# Substitutions in a nanobody against a RinA-family phage activator

A glutamate projects from a helix of the target, a RinA-family phage transcriptional activator from Trichococcus, and meets the CDR3 loop of the starting nanobody. All structures here are computed, so every effect on binding is a prediction rather than a measurement.

Target sequence: MKNYTRDYLKGVLREYPSLEKEIHKRRESILNPDSMRVDENTGGIRGSEVGRPTEAVAVKIMDDEGINNLLMHKNAIEITLSQFNKDVQNVVKLRYFEQLCQADVSEQLGLTVAAIRVSENAFLNRLARKLKLMG

Starting nanobody: EVQLVESGGGLVQAGGSLGLSCSASGLNVLVSESGWYRQAPGKQREFVARISRVDTLKYADTVKGRFTISRDNAKNTVYLQMNSLKPEDTAVYYCSSETLSGIEYWGQGTLVTVSS

The two are predicted to dock like this:
Amino acid sequence: MKNYTRDYLKGVLREYPSLEKEIHKRRESILNPDSMRVDENTGGIRGSEVGRPTEAVAVKIMDDEGINNLLMHKNAIEITLSQFNKDVQNVVKLRYFEQLCQADVSEQLGLTVAAIRVSENAFLNRLARKLKLMG
Amino acid sequence: EVQLVESGGGLVQAGGSLGLSCSASGLNVLVSESGWYRQAPGKQREFVARISRVDTLKYADTVKGRFTISRDNAKNTVYLQMNSLKPEDTAVYYCSSETLSGIEYWGQGTLVTVSS
């Protein structure tokens, strides 16, 4: 269970760089549903909403459960990062966002591999607590 | 909604100093690569300085040793300290931040005028 939770959280961190792109893509899908619909001509019946952002469209974006889940993970990672010093932040960024091995991070940051492991473990433990509070 | 708002521009005499600020909302500079660009009248926008997500700094040759880029993650703000200013530094200065997903955002700019 501990190892499973650790592997899950590492996966969440590795996906972080794509979260903003995925959020943007889902928002665009709500704004421009035509990419997912049959024939544009039937949209003439719905033409009053096409191409005009409305309060109803803005509410639909705010209420989208997929976007909200992505934002929750993104915010949890960013809040957790902000709770650590620069060394821990840069370890996480290089190890998970850029997916460098510990030896390469050690060389780039001038930290020992032991210090990198301590930093990663401290971050993962804090992130685990943050996601439970959000979940 | 992402906004970058530059401030600190103005008129300064040659040899003087000026500090620019770029306040971000809707994005987190902690996880962004941020930079400064400038555009003089009738010229193309040119690179000035950039700070990577892990605080690696890069400067245009024309500003090295005179300008310093920095980031305050707690204030969600990027700075450009400009020293030993020259009339050729006169331009509109733009802040830029690029997210990890590759989306780049720009401010509206702040005018810096360096008089001789």

Numbering is sequential along each chain, not an antibody scheme, and the glutamate is target E20. Each mutant is built on and compared with the parent sequence, the best design so far.

## V54I+D55A

Relative to the starting sequence, V54I+D55A lowers predicted affinity. In CDR2, I54 keeps valine's contacts with target N90 and L94 but loses K93, and alanine cannot form the salt bridge from D55 to target K86. The lost charge pair is a plausible cause, though not isolated.

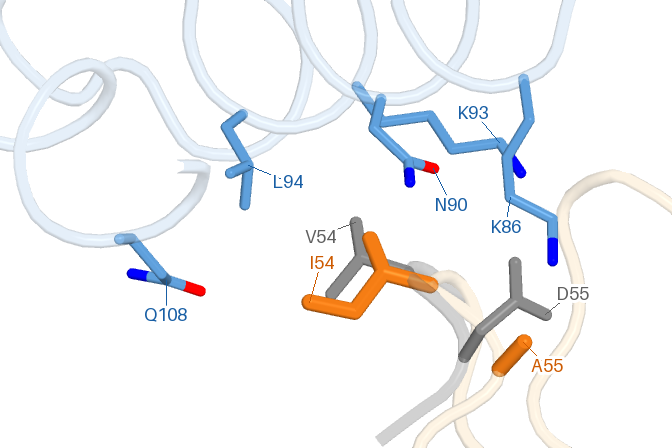
V54I+D55A near target K86, N90, K93 and L94, with old side chains gray, new ones orange and target residues blue. Here and below, any dashes link polar atoms that lie close in one sampled model; the text follows the consensus of the predictions, so the two can differ.

## I103F

With I103F, the nanobody is predicted to bind more tightly, and this mutant becomes the parent sequence. In CDR3, isoleucine touches only target E20, whereas the larger aromatic ring also reaches H24. Binder S101 gains hydrogen bonds to the backbone of target P17 and K21, suggesting a better-seated loop.

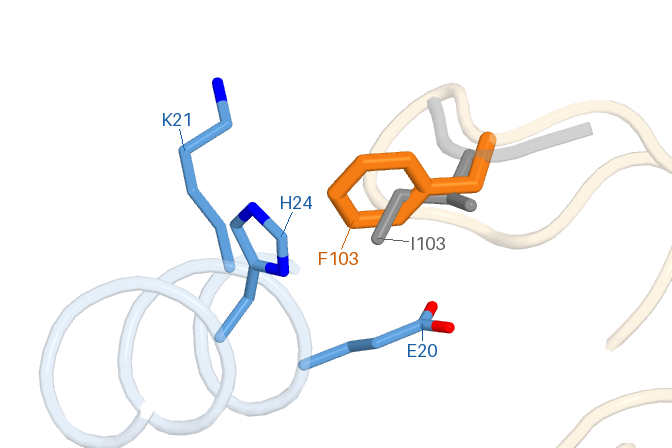
I103F beside target E20, K21 and H24.

## V31K

Modelled with the target, V31K appears to be a much weaker binder. The CDR1 valine rests against target Y16, while lysine finds no stable partner and the nanobody docks differently. A long, charged side chain probably suits this aromatic surface poorly.

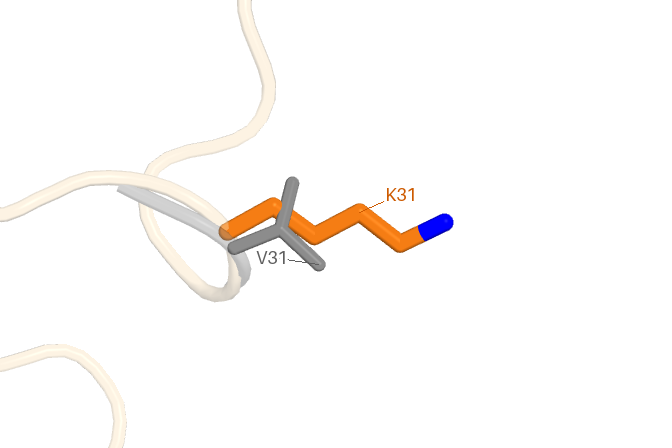
V31K with the old binder overlaid on the new pose, and no target residue near enough to draw.

## D55P+T99N

D55P+T99N falls far short of the parent sequence in predicted binding. Binder D55 only grazes target K86 and N90 in this parent, while T99 in CDR3 hydrogen-bonds to target E20. Neither replacement holds a contact, and the pose changes. Proline's rigidity, asparagine's different geometry or both may be responsible.

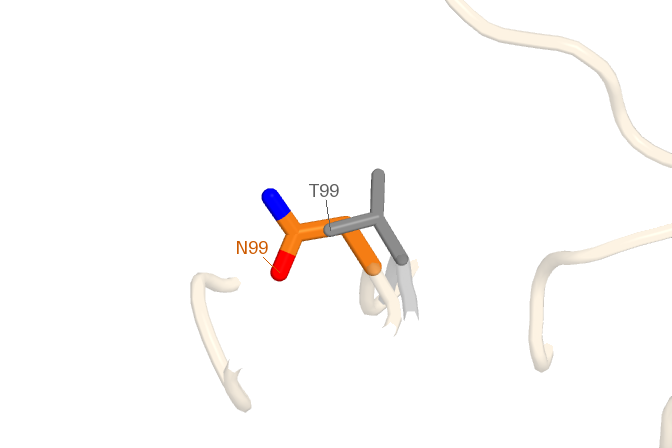
T99N with the old binder overlaid on the new pose, and no target residue near enough to draw.

## T99D

Against the parent sequence, T99D sharply lowers predicted affinity. The hydrogen bond and packing with target E20 vanish, and the binder shifts. Aspartate cannot donate a hydrogen bond as threonine's hydroxyl does, and its charge likely repels the glutamate.

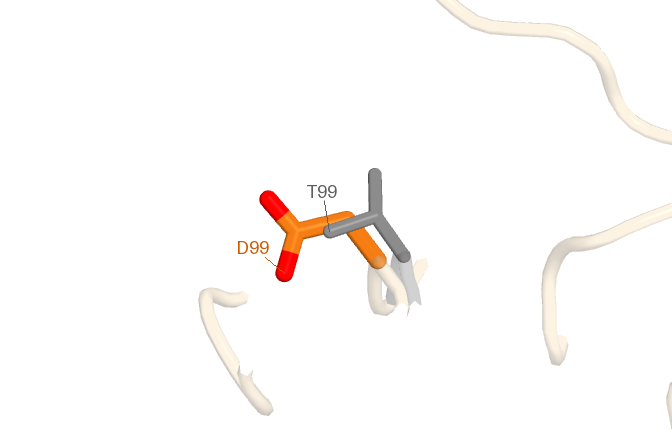
T99D with the old binder overlaid on the new pose, and no target residue within drawing range.

## D55R+L100S

With D55R+L100S, the nanobody is expected to bind far more loosely. L100 in CDR3 lies against target Y16, P17 and F97, whereas serine touches target N3 in an altered pose and R55 has no lasting partner. Lost nonpolar contact and a positive charge near target K86 could both contribute.

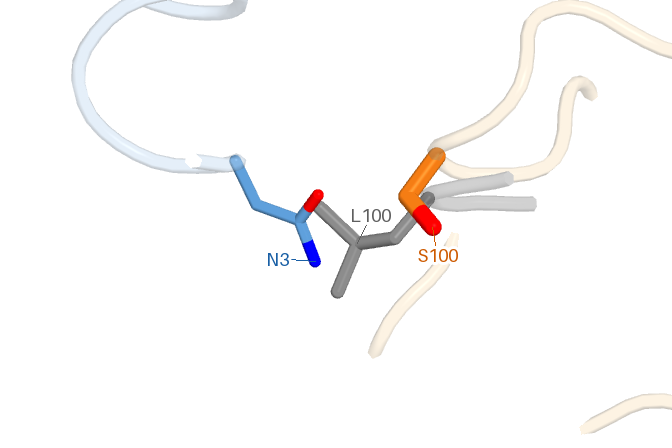
L100S and target N3, with the old binder overlaid on the new pose.

## V54I+E98R

In the modelled complex, V54I+E98R seems a stronger binder, and both substitutions are carried forward. I54 touches target N90, K93 and L94 just as valine does, and binder position 98 in CDR3 holds no stable contact before or after. These contacts do not explain the gain, which may be indirect: binder D55 recovers its salt bridge to target K86, and binder S101 its backbone-to-backbone hydrogen bond with target P17.

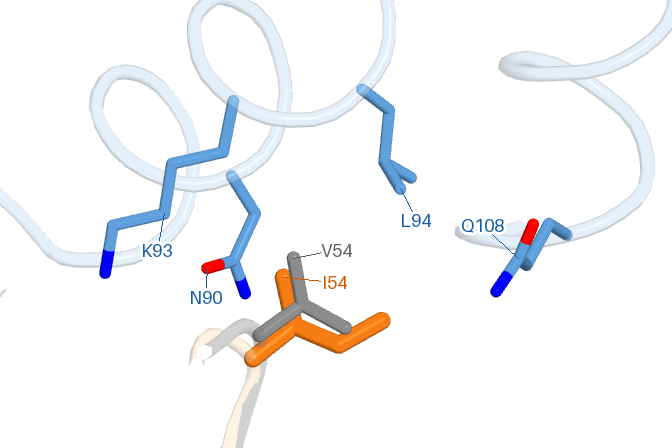
V54I beside target N90, K93, L94 and Q108.

## R53I+L100M

R53I+L100M outperforms the parent sequence in predicted binding and replaces it. In CDR2, I53 keeps the backbone hydrogen bond to target K93 and adds packing against it, while removing a positive charge near that lysine. M100 retains target Y16 and P17 but not F97, and binder V31 gains contact with target E78. Neither substitution can be credited alone.

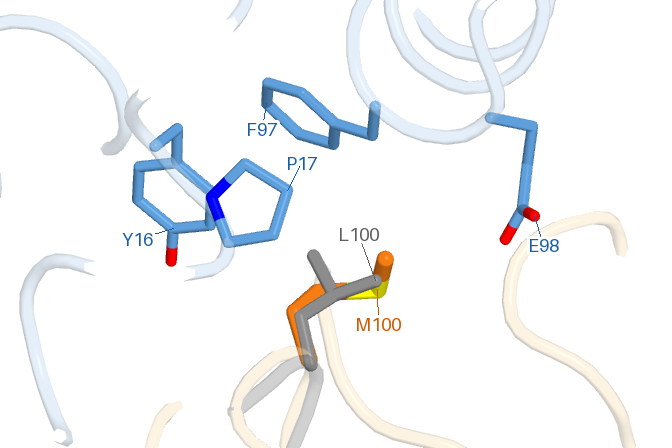
L100M beside target Y16, P17, F97 and E98.

## S101L

Compared with the parent sequence, S101L greatly reduces predicted affinity. Leucine touches target P17, S18, E20 and K21 but gives up serine's hydrogen bonds to the target backbone. Binder Y105 also loses its bond to target E20, and F103 its contact with target K21. Broader packing apparently cannot replace this polar network.

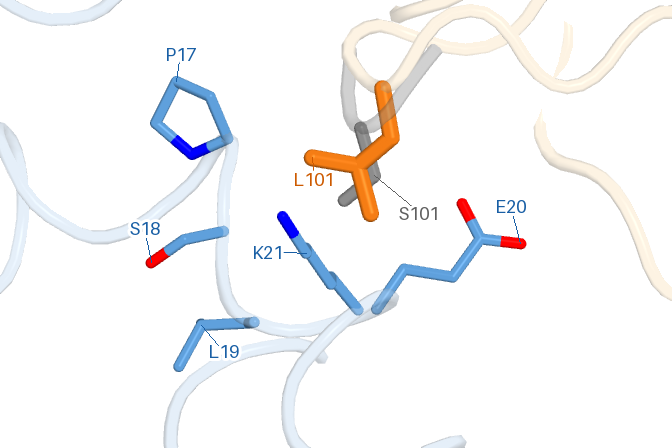
S101L beside target P17, S18, E20 and K21.

## N28Q+I53Y

With N28Q+I53Y, computed binding is looser. In CDR1, N28 hydrogen-bonds to target E78, which the longer glutamine merely touches. Y53 preserves the interactions with target K93, and binder M100 gains target F97. The lost hydrogen bond may explain the decline, although tyrosine's bulk could also matter.

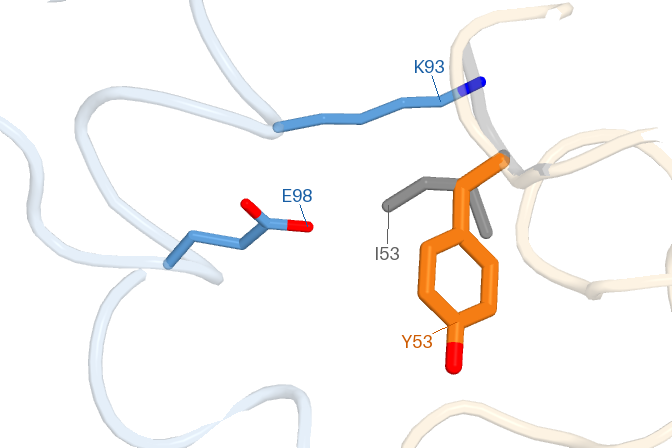
I53Y beside target K93 and E98.

## D55A+F103L

As modelled, D55A+F103L looks a much weaker binder. Alanine removes the salt bridge to target K86, and leucine keeps target E20 but loses K21 and H24. Binder S101 trades hydrogen bonds to the backbone of target P17 and K21 for one to E20. Losses in both loops probably contribute.

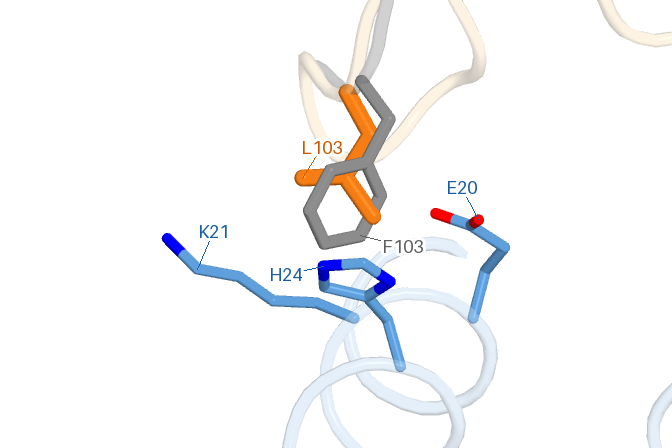
F103L beside target E20, K21 and H24.

## I54Q+M100R

I54Q+M100R is predicted to underperform the parent sequence by a wide margin. In the parent, I54 meets target N90, K93 and L94, and M100 meets target Y16 and P17. The mutant cannot be placed reliably, so a penalty for polar groups on these patches is only an inference.

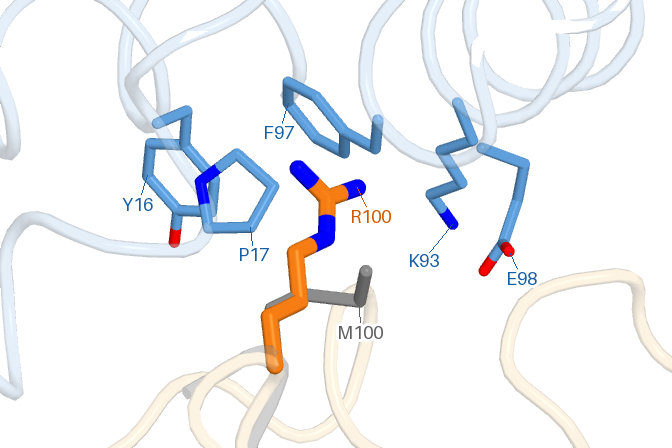
M100R overlaid on the earlier design's pose, near target Y16, P17 and F97.

## V31K+F103S

With the parent sequence as baseline, V31K+F103S sharply lowers predicted affinity. It replaces the valine against target Y16 and E78 and the ring against target E20, K21 and H24, and no dependable docking emerges. V31K is very damaging alone in an earlier parent, so the share due to F103S is unknown.

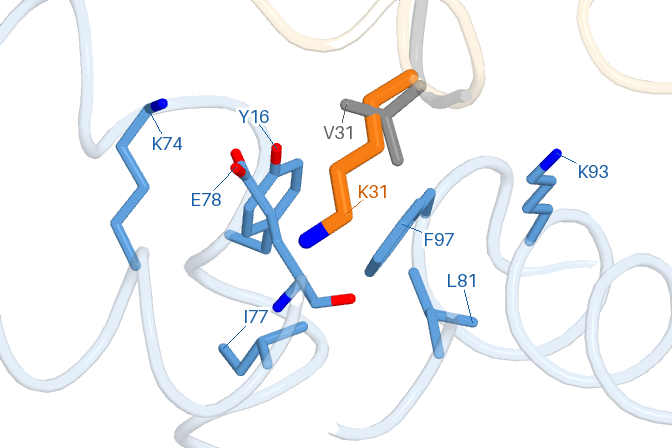
V31K overlaid on the earlier design's pose, near target Y16, E78 and L81.

## I54T+F103N

With I54T+F103N, the nanobody is predicted to bind more loosely. T54 still contacts target N90, K93 and L94, but N103 only brushes target E20 and misses K21 and H24. Binder S101 again exchanges bonds to the target backbone for one to E20, suggesting that the phenylalanine ring helps position it.

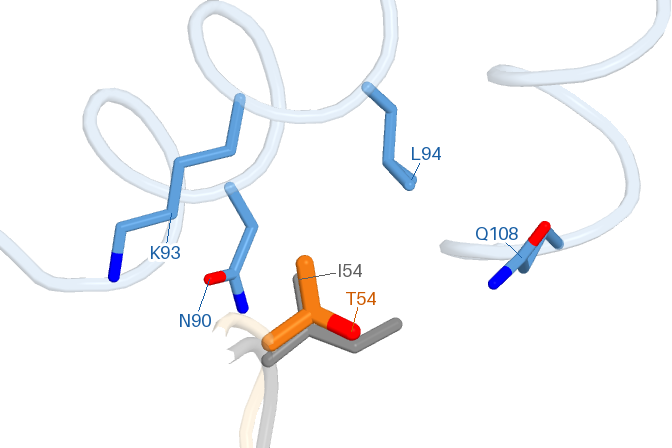
I54T beside target N90, K93, L94 and Q108.

## L30P

When modelled, L30P appears a far weaker binder. The CDR1 leucine nestles against target L81 and S82 while its backbone hydrogen-bonds to target K93. The mutant's placement is uncertain, but proline probably removes that packing and distorts the loop.

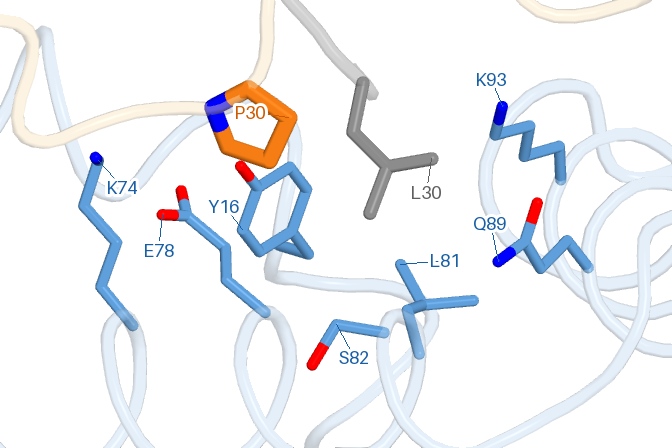
L30P overlaid on the earlier design's pose, near target L81, S82 and K93.

## L30F+S101Y

L30F+S101Y trails far behind the parent sequence in predicted binding. F30 keeps target L81 and K93 and exchanges S82 for Q89. Y101 touches target E20 and K21 without serine's hydrogen bonds, while binder T99 loses target E20 and binder V31 loses target E78. Crowding at position 101 would agree with S101L, though F30 may contribute.

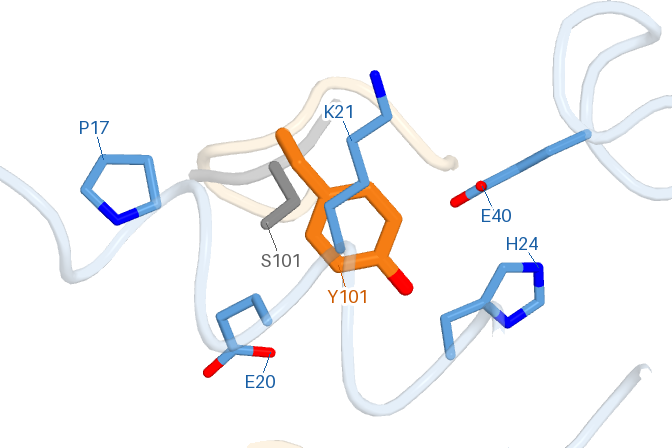
S101Y near target P17, E20, K21 and H24, with the old binder overlaid on the new pose.

## R53I+V54I+E98R+L100M+I103F

The best design overall carries these five substitutions. It is predicted to bind far better than the starting nanobody, with a confidently modelled interface.

Final sequence: EVQLVESGGGLVQAGGSLGLSCSASGLNVLVSESGWYRQAPGKQREFVARISIIDTLKYADTVKGRFTISRDNAKNTVYLQMNSLKPEDTAVYYCSSRTMSGFEYWGQGTLVTVSS

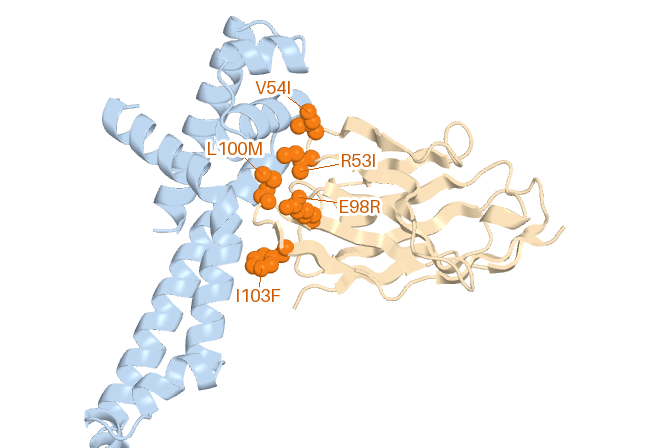
The final complex, with the target pale blue, the binder pale orange and side chains that differ from the start as orange spheres.

## What the predictions favor

Around target P17, E20, K21 and H24, the predictions favor small hydroxyl side chains at binder positions 99 and 101 and an aromatic ring at 103, with binder Y105 also bonding to E20. Nonpolar residues suit binder positions 31 and 100 against target Y16, and position 30 against target L81. On evidence from paired substitutions only, the models also prefer isoleucines at 53 and 54 along target K93, aspartate at 55 opposite target K86, and asparagine at 28 opposite target E78.

The clearest changes to avoid in the binder are proline at 30, lysine at 31, a negative charge at 99 and bulk at 101. Mutants with polar or charged residues at 100, or without the ring at 103, are also predicted to bind less well.